Student: A proline in one of the target's loops meets side chains from two helices of this 69-residue minibinder. The target is a DUF5753 domain-containing protein from Kitasatospora.

Target: MSAVFDLLPDLSEESRIRTTAARLARQQALHDPSRSFHFLICEHVLRWRICDPTFMAGQLDRLVSLSRLPNVAVGLVPQDARMPDFPMTCFSLHDDRLAIVETFHSEITTRDPKDLRTYQETFDRFAAVAVYDDPMRAAVESIRDEYLRAR

Starting binder: MKYRGRFPPVFLERMAKRAFAAGLSEEEVEAIFRALSDEELVRVFREYEGKDSLAEALRQLAARARRRS

Folding the sequences together gives this model.
Amino acid sequence: MSAVFDLLPDLSEESRIRTTAARLARQQALHDPSRSFHFLICEHVLRWRICDPTFMAGQLDRLVSLSRLPNVAVGLVPQDARMPDFPMTCFSLHDDRLAIVETFHSEITTRDPKDLRTYQETFDRFAAVAVYDDPMRAAVESIRDEYLRAR
Amino acid sequence: MKYRGRFPPVFLERMAKRAFAAGLSEEEVEAIFRALSDEELVRVFREYEGKDSLAEALRQLAARARRRS
């Protein structure tokens, strides 16, 4: 299972710049019925990581569509949710064996069980306050509409 | 333990909610989820996404699963 915190499925410029093949492989993986993906995104990330409203609106529509796949769960952490003590960062966890952490200048990987436990516990705390399915899609679509009005 | 070869609960809970919305009983849902792997469940829910026949497909799977037990 892949758990992804504060990263949109196709929005990371560094990941997309690396190869088109890597982006296409991720698209195929999202539709692979033997795999599961849990995206967890804080509402404020959707509001301040974009310089092009039309592009962001398209990305939010894609997020809504992906959330309907049975093997894809999208949790939105409301802006007014209590934030945990852990510093906010982008990371992914893969089958409790690997964490990939994006910093402002590099990508850090770790297989250390202590690190993996820390990231998993952080993910679980945010997941506990997230909204899913219809409430999540309504909130994401509302943010998309804000971007479309700002065009 | 339970995570070996099984999706996290959020996925099963979401699929179960869809099955209940389609009119299946708790017994039918339990029989399906006991009999089918996570991958098989995803294939069924994806194949019948947005179709009126989802409920009938799931009931047939439940009936088959209950006969095996």

Tutor: That proline is the target's P70. Every structure and binding outcome we discuss is computed, not measured.

Student: The binder's V42, in helix 3, sits against the target's P33, P70 and N71. How does V42F rate?

Tutor: Very harmful, most likely. No reliable bound arrangement emerges, perhaps because a phenyl ring overfills the space between the prolines. The starting design stays.

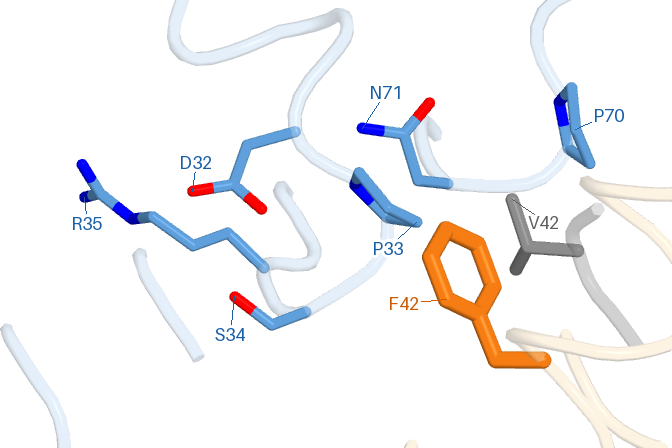
V42F near the target's P33, P70 and N71, with the old side chain gray, the new one orange and target residues blue. Here and below, any dashes link polar atoms that lie close in one sampled model; the text goes by what most predictions agree on, which may be fewer bonds.

Student: V10, in helix 1, touches the target's A73. Does V10T hurt?

Tutor: Yes, predicted binding falls sharply, and the binder's placement becomes uncertain. Threonine is about valine's size, so the likely problem is a hydroxyl at a nonpolar contact. We keep valine.

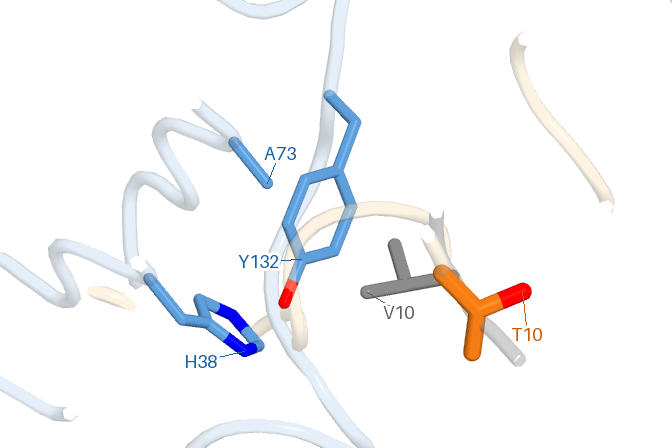
V10T laid onto the earlier pose, beside the target's H38, A73 and Y132.

Student: F7 lies along the target's S34, R35 and S36, and F11 covers its S36 to H38 and N71 to A73. R14 hydrogen-bonds to the target backbone at S67 and V72, touches A73 and forms a salt bridge with D133. Could F7M, F11Y and R14K together boost affinity?

Tutor: No, they likely reduce it greatly, leaving no dependable pose, so none is kept. Lysine keeps the charge but cannot copy arginine's spread of hydrogen bonds, though any of these mutations could be responsible.

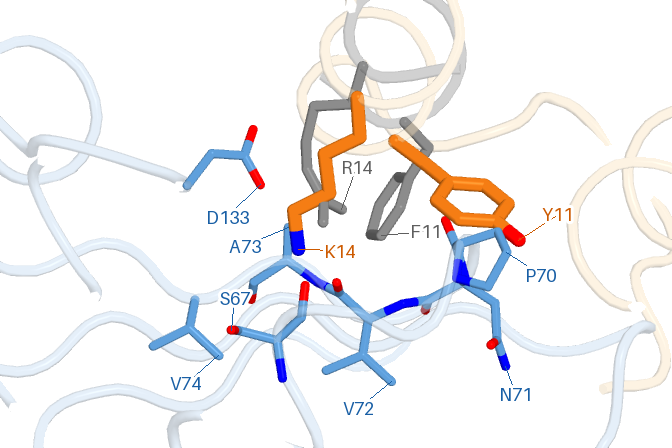
F11Y and R14K laid onto the earlier pose, near the target's S67, V72, A73 and D133.

Student: F11 has that broad footprint, while R46 hydrogen-bonds to the target's H31 backbone and touches P70. Would F11I with R46Q compromise the hold?

Tutor: Unlikely; the predicted hold tightens, making this the best design so far. I11 keeps the target's S36 and N71 to A73 but gives up F37 and H38, and Q46 preserves arginine's contacts. V10 now reaches H38, K17 pairs with D133, and V42 leaves P70. A smaller residue at 11 may let helix 1 settle better, but the credit belongs to the pair.

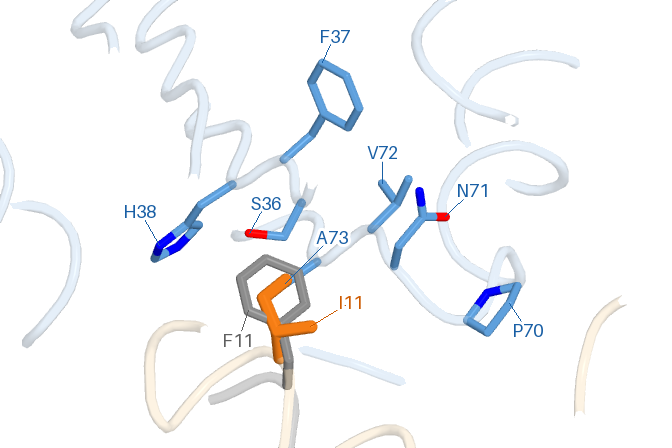
F11I beside the target's S36, F37, H38, N71, V72 and A73.

Student: F7 still lines the target's S34 to S36, with I11 on S36 and N71 to A73. Should we anticipate weaker binding from F7A with I11V?

Tutor: Yes, much weaker, with no convincing pose. Both mutations remove nonpolar surface, which may leave too little against the target. Neither carries forward.

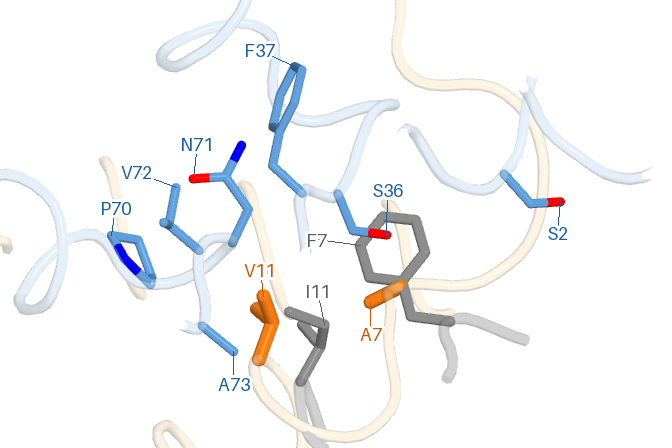
F7A and I11V laid onto the earlier pose, near the target's S36, N71, V72 and A73.

Student: V10 touches the target's H38, A73 and Y132, K17 pairs with D133, and Q46 meets H31 and P70. How would you rate V10M, K17Y and Q46F together?

Tutor: Most likely very damaging, and we drop them. The binder has no clear placement. Added bulk or lost polar bonds could explain that, but this step cannot separate them.

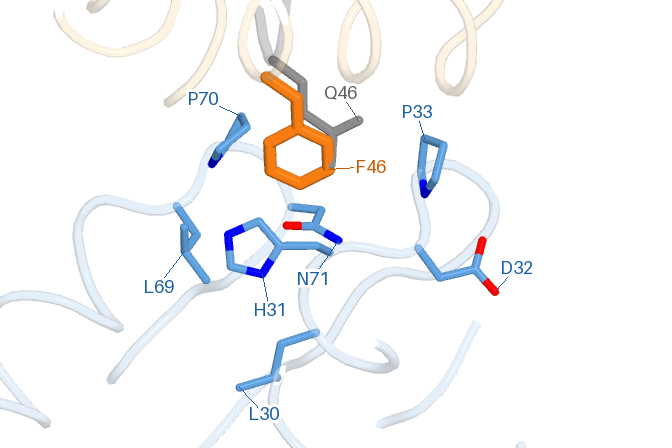
Q46F near the target's H31, P33 and P70.

Student: I11 rests on the target's S36 and N71 to A73, and R43 on P33. Does I11F with R43E hurt?

Tutor: Yes, badly, in the prediction, and no trustworthy complex forms. The starting design accommodated F11, so the charge reversal at 43 is a suspect, though restoring the ring may also cost something. Both are set aside.

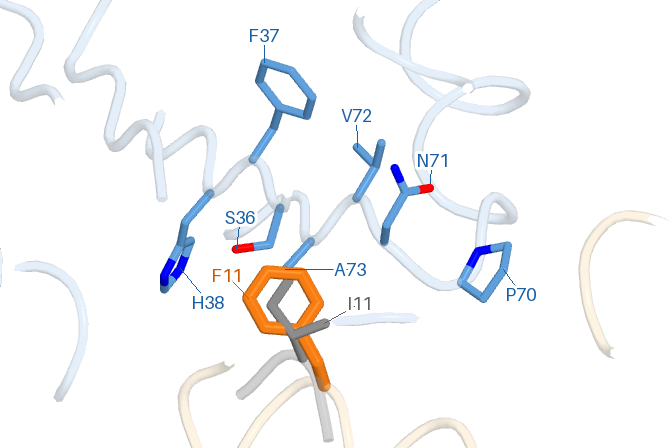
I11F beside the target's S36, H38, N71 and A73.

Student: Back to F7, on the target's S34 to S36. Could F7M alone strengthen binding?

Tutor: No, it likely weakens it, so F7 stays. Methionine only grazes the target's Q28 and S36, and the binder shifts. P8 reaches H38 and R14 gains backbone bonds to L69 and P70, but I11 loses S36, K17 loses D133 and R18 loses its bond to R68. A flat ring seems to steady this loop better than a flexible chain.

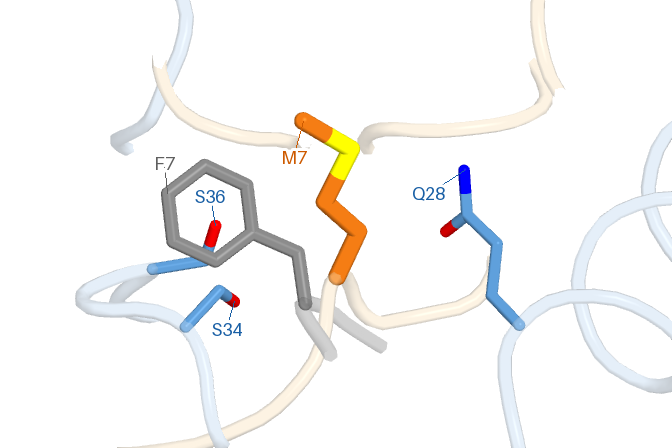
F7M near the target's Q28, S34 and S36, with the old binder laid onto the new pose.

Student: P8, in the same loop, just brushes the target's S36. Would P8L compromise the hold?

Tutor: Yes, probably severely; the pose becomes unreliable. So light a contact hardly explains that, but proline's rigidity may position the neighbouring F7. We retain P8.

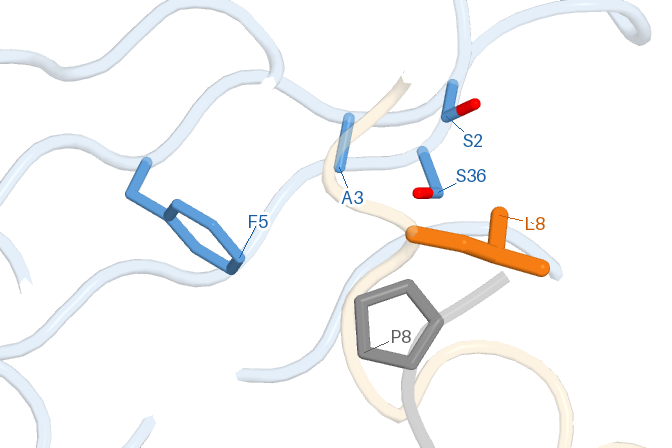
P8L laid onto the earlier pose, near the target's S2, A3, F5 and S36.

Student: F45, in helix 3, leans on the target's P70. Would you expect F45W to bind less well?

Tutor: Yes, far weaker binding is expected, without a credible pose. Aromatic rings often suit proline, but tryptophan may be too large here. F45 remains.

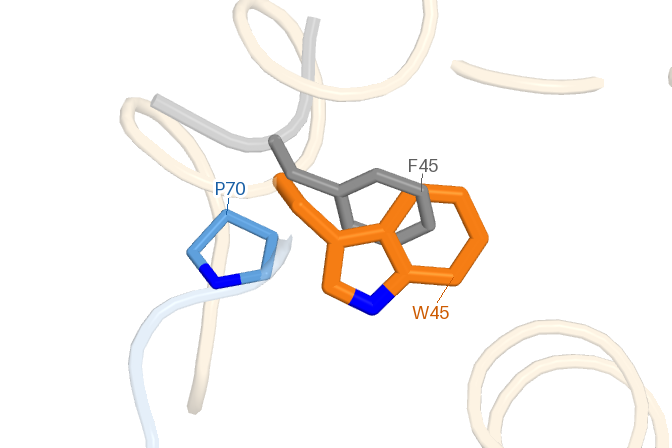
F45W beside the target's P70.

Student: R18 hydrogen-bonds to the target's R68 backbone and Q46 to its H31 backbone, and both touch P70. What is your rating of R18W with Q46T?

Tutor: Harmful, most likely, so neither stays. Both new residues still touch P70, but both backbone bonds disappear. F7 also loses the target's R35, and K17 its salt bridge. Packing alone apparently does not replace those polar links.

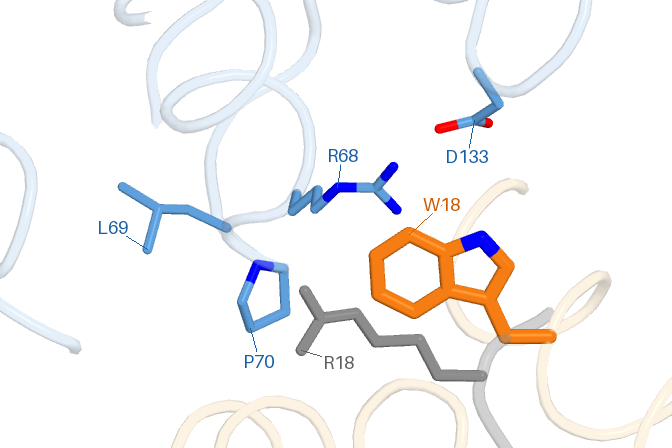
R18W near the target's R68, L69, P70 and D133.

Student: R6, in the binder's loop, makes no lasting contact with the target. Does R6D hurt?

Tutor: Yes, the modelled loss is large, with no dependable placement. Contacts don't explain it; reversing the charge might disturb the loop or longer-range attraction. Aspartate is dropped.

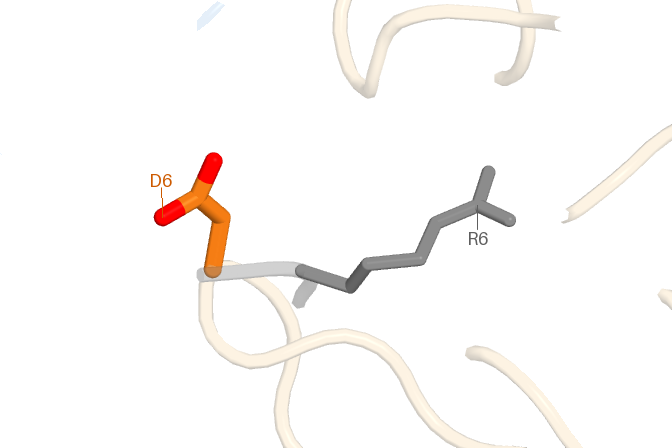
R6D, with no target residue close enough to draw.

Student: F20 and A35 have no steady target contacts, while E39 touches the target's P33 and S34. Could F20R, A35S and E39A boost affinity?

Tutor: Yes, they likely do, and all three enter the best design so far. R20 and S35 remain off the interface, and A39 touches only P33. K17's salt bridge with D133 goes, so it seems dispensable. The contacts don't explain the gain; removing an acid beside P33 or changing the binder's own surface might contribute.

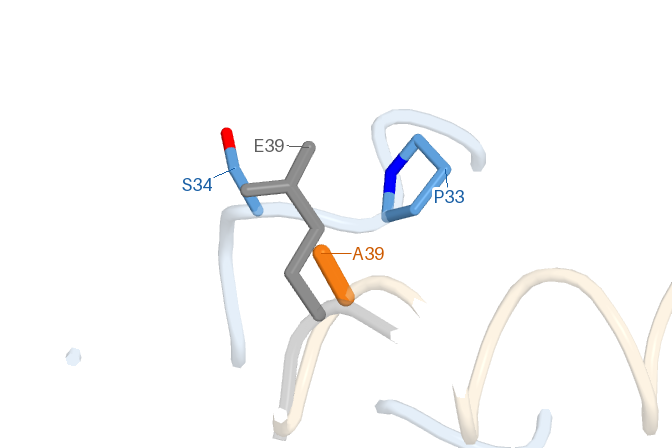
E39A beside the target's P33 and S34.

Student: R18 bonds to the target's R68 backbone, and R43 lies against P33. Would R18T with R43T loosen the hold?

Tutor: Yes, likely by a lot, so both arginines stay. T18 loses steady contact and T43 scarcely reaches P33. I11 leaves the target's S36, while R14 trades A73 for contact with D133 and a bond to P70's backbone, and moves away from R137. Threonine is probably too short at one or both positions.

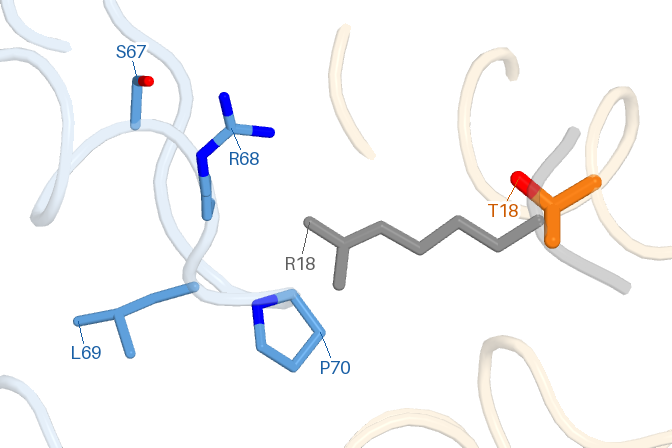
R18T near the target's S67, R68, L69 and P70.

Student: F7 covers the target's S34 to S36, and I11 its S36 and N71 to A73. Would you anticipate poorer binding with F7Y and I11Q?

Tutor: Yes, much poorer, and no reliable pose appears. Both add polar groups, which may find no partners to repay the cost of shedding water. Neither is kept.

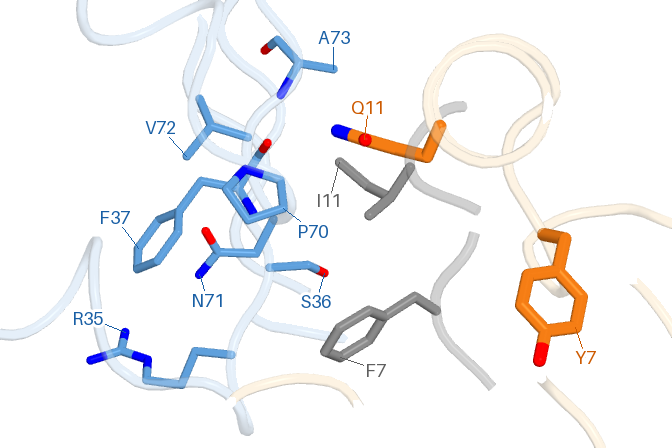
F7Y and I11Q laid onto the earlier pose, near the target's R35, S36, N71 and A73.

Student: V10 sits against the target's H38, A73 and Y132. How does V10P rate?

Tutor: Very harmful, most likely, so valine stays. P10 keeps those partners, P8 gains H38, and R14 adds contacts with P70 and D133. But F7 loses the target's S34 and R35, and I11 loses S36. Proline may reshape the start of helix 1, pulling its neighbours away.

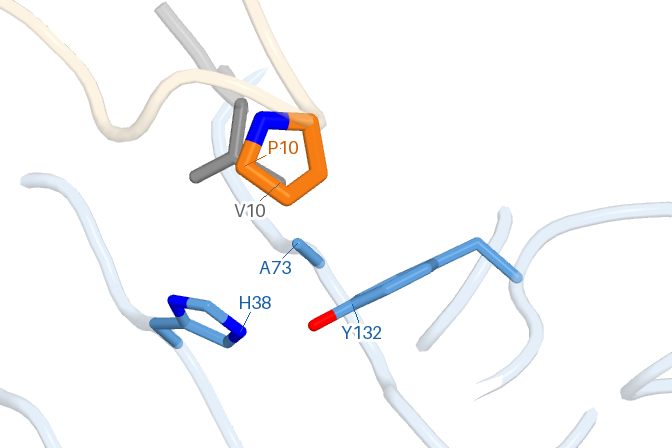
V10P beside the target's H38, A73 and Y132.

Student: R6 still has no steady partner on the target. Does R6K hurt?

Tutor: No, it is predicted to help, and it carries forward. K6 has no steady partner either, but R14 now lies against the target's D133 and R18 against R68. Any effect is presumably indirect. Unlike aspartate, lysine preserves the positive charge, though that doesn't explain why it beats arginine.

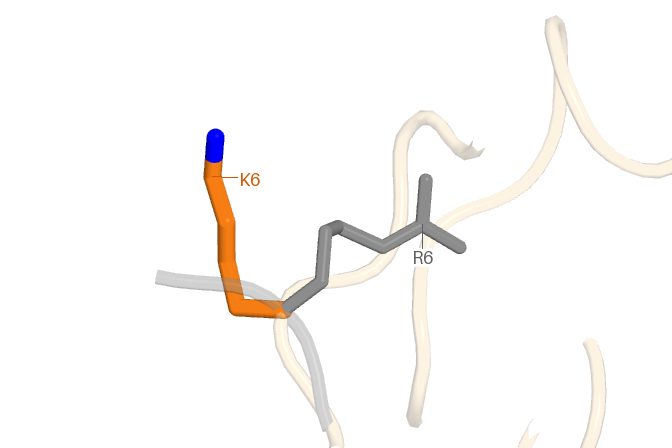
R6K, with no target residue near enough to show.

Student: Which design is best overall?

Tutor: The one carrying R6K, F11I, F20R, A35S, E39A and R46Q. It is predicted to bind far better than the start, with a confidently modelled interface.

Final binder: MKYRGKFPPVILERMAKRARAAGLSEEEVEAIFRSLSDAELVRVFQEYEGKDSLAEALRQLAARARRRS

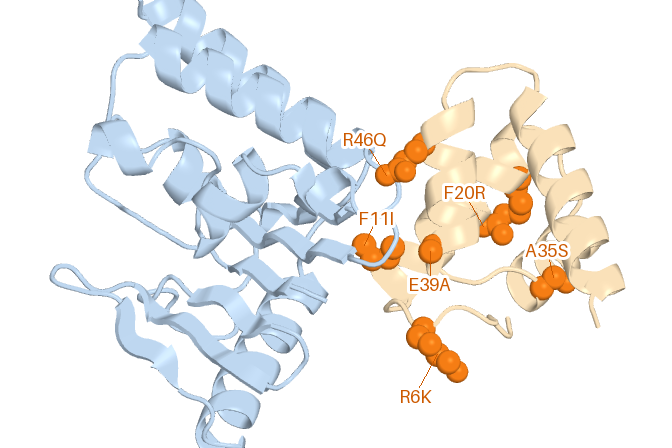
The whole final complex, with the target pale blue, the binder pale orange and side chains that differ from the start as orange spheres.

Student: So what does this target want from a binder?

Tutor: The predictions favor nonpolar side chains of the right size: F7 along the target's S34 to S36, V10 against H38, A73 and Y132, and I11 on S36 and N71 to A73. The binder's M15 and F45 meet P70, while compact A39 and V42 and the longer R43 meet P33.

They also favor long polar side chains that reach the target's backbone: R14 to S67 and V72, with a salt bridge to D133, R18 to R68, and Q46 to H31. Support for these, and for I11, comes from combined mutations, and M15 is never varied.

In the binder's loop, the predictions favor keeping P8 and having lysine at 6. They argue against aspartate at 6, methionine at 7, threonine or proline at 10, and extra bulk at 42 or 45.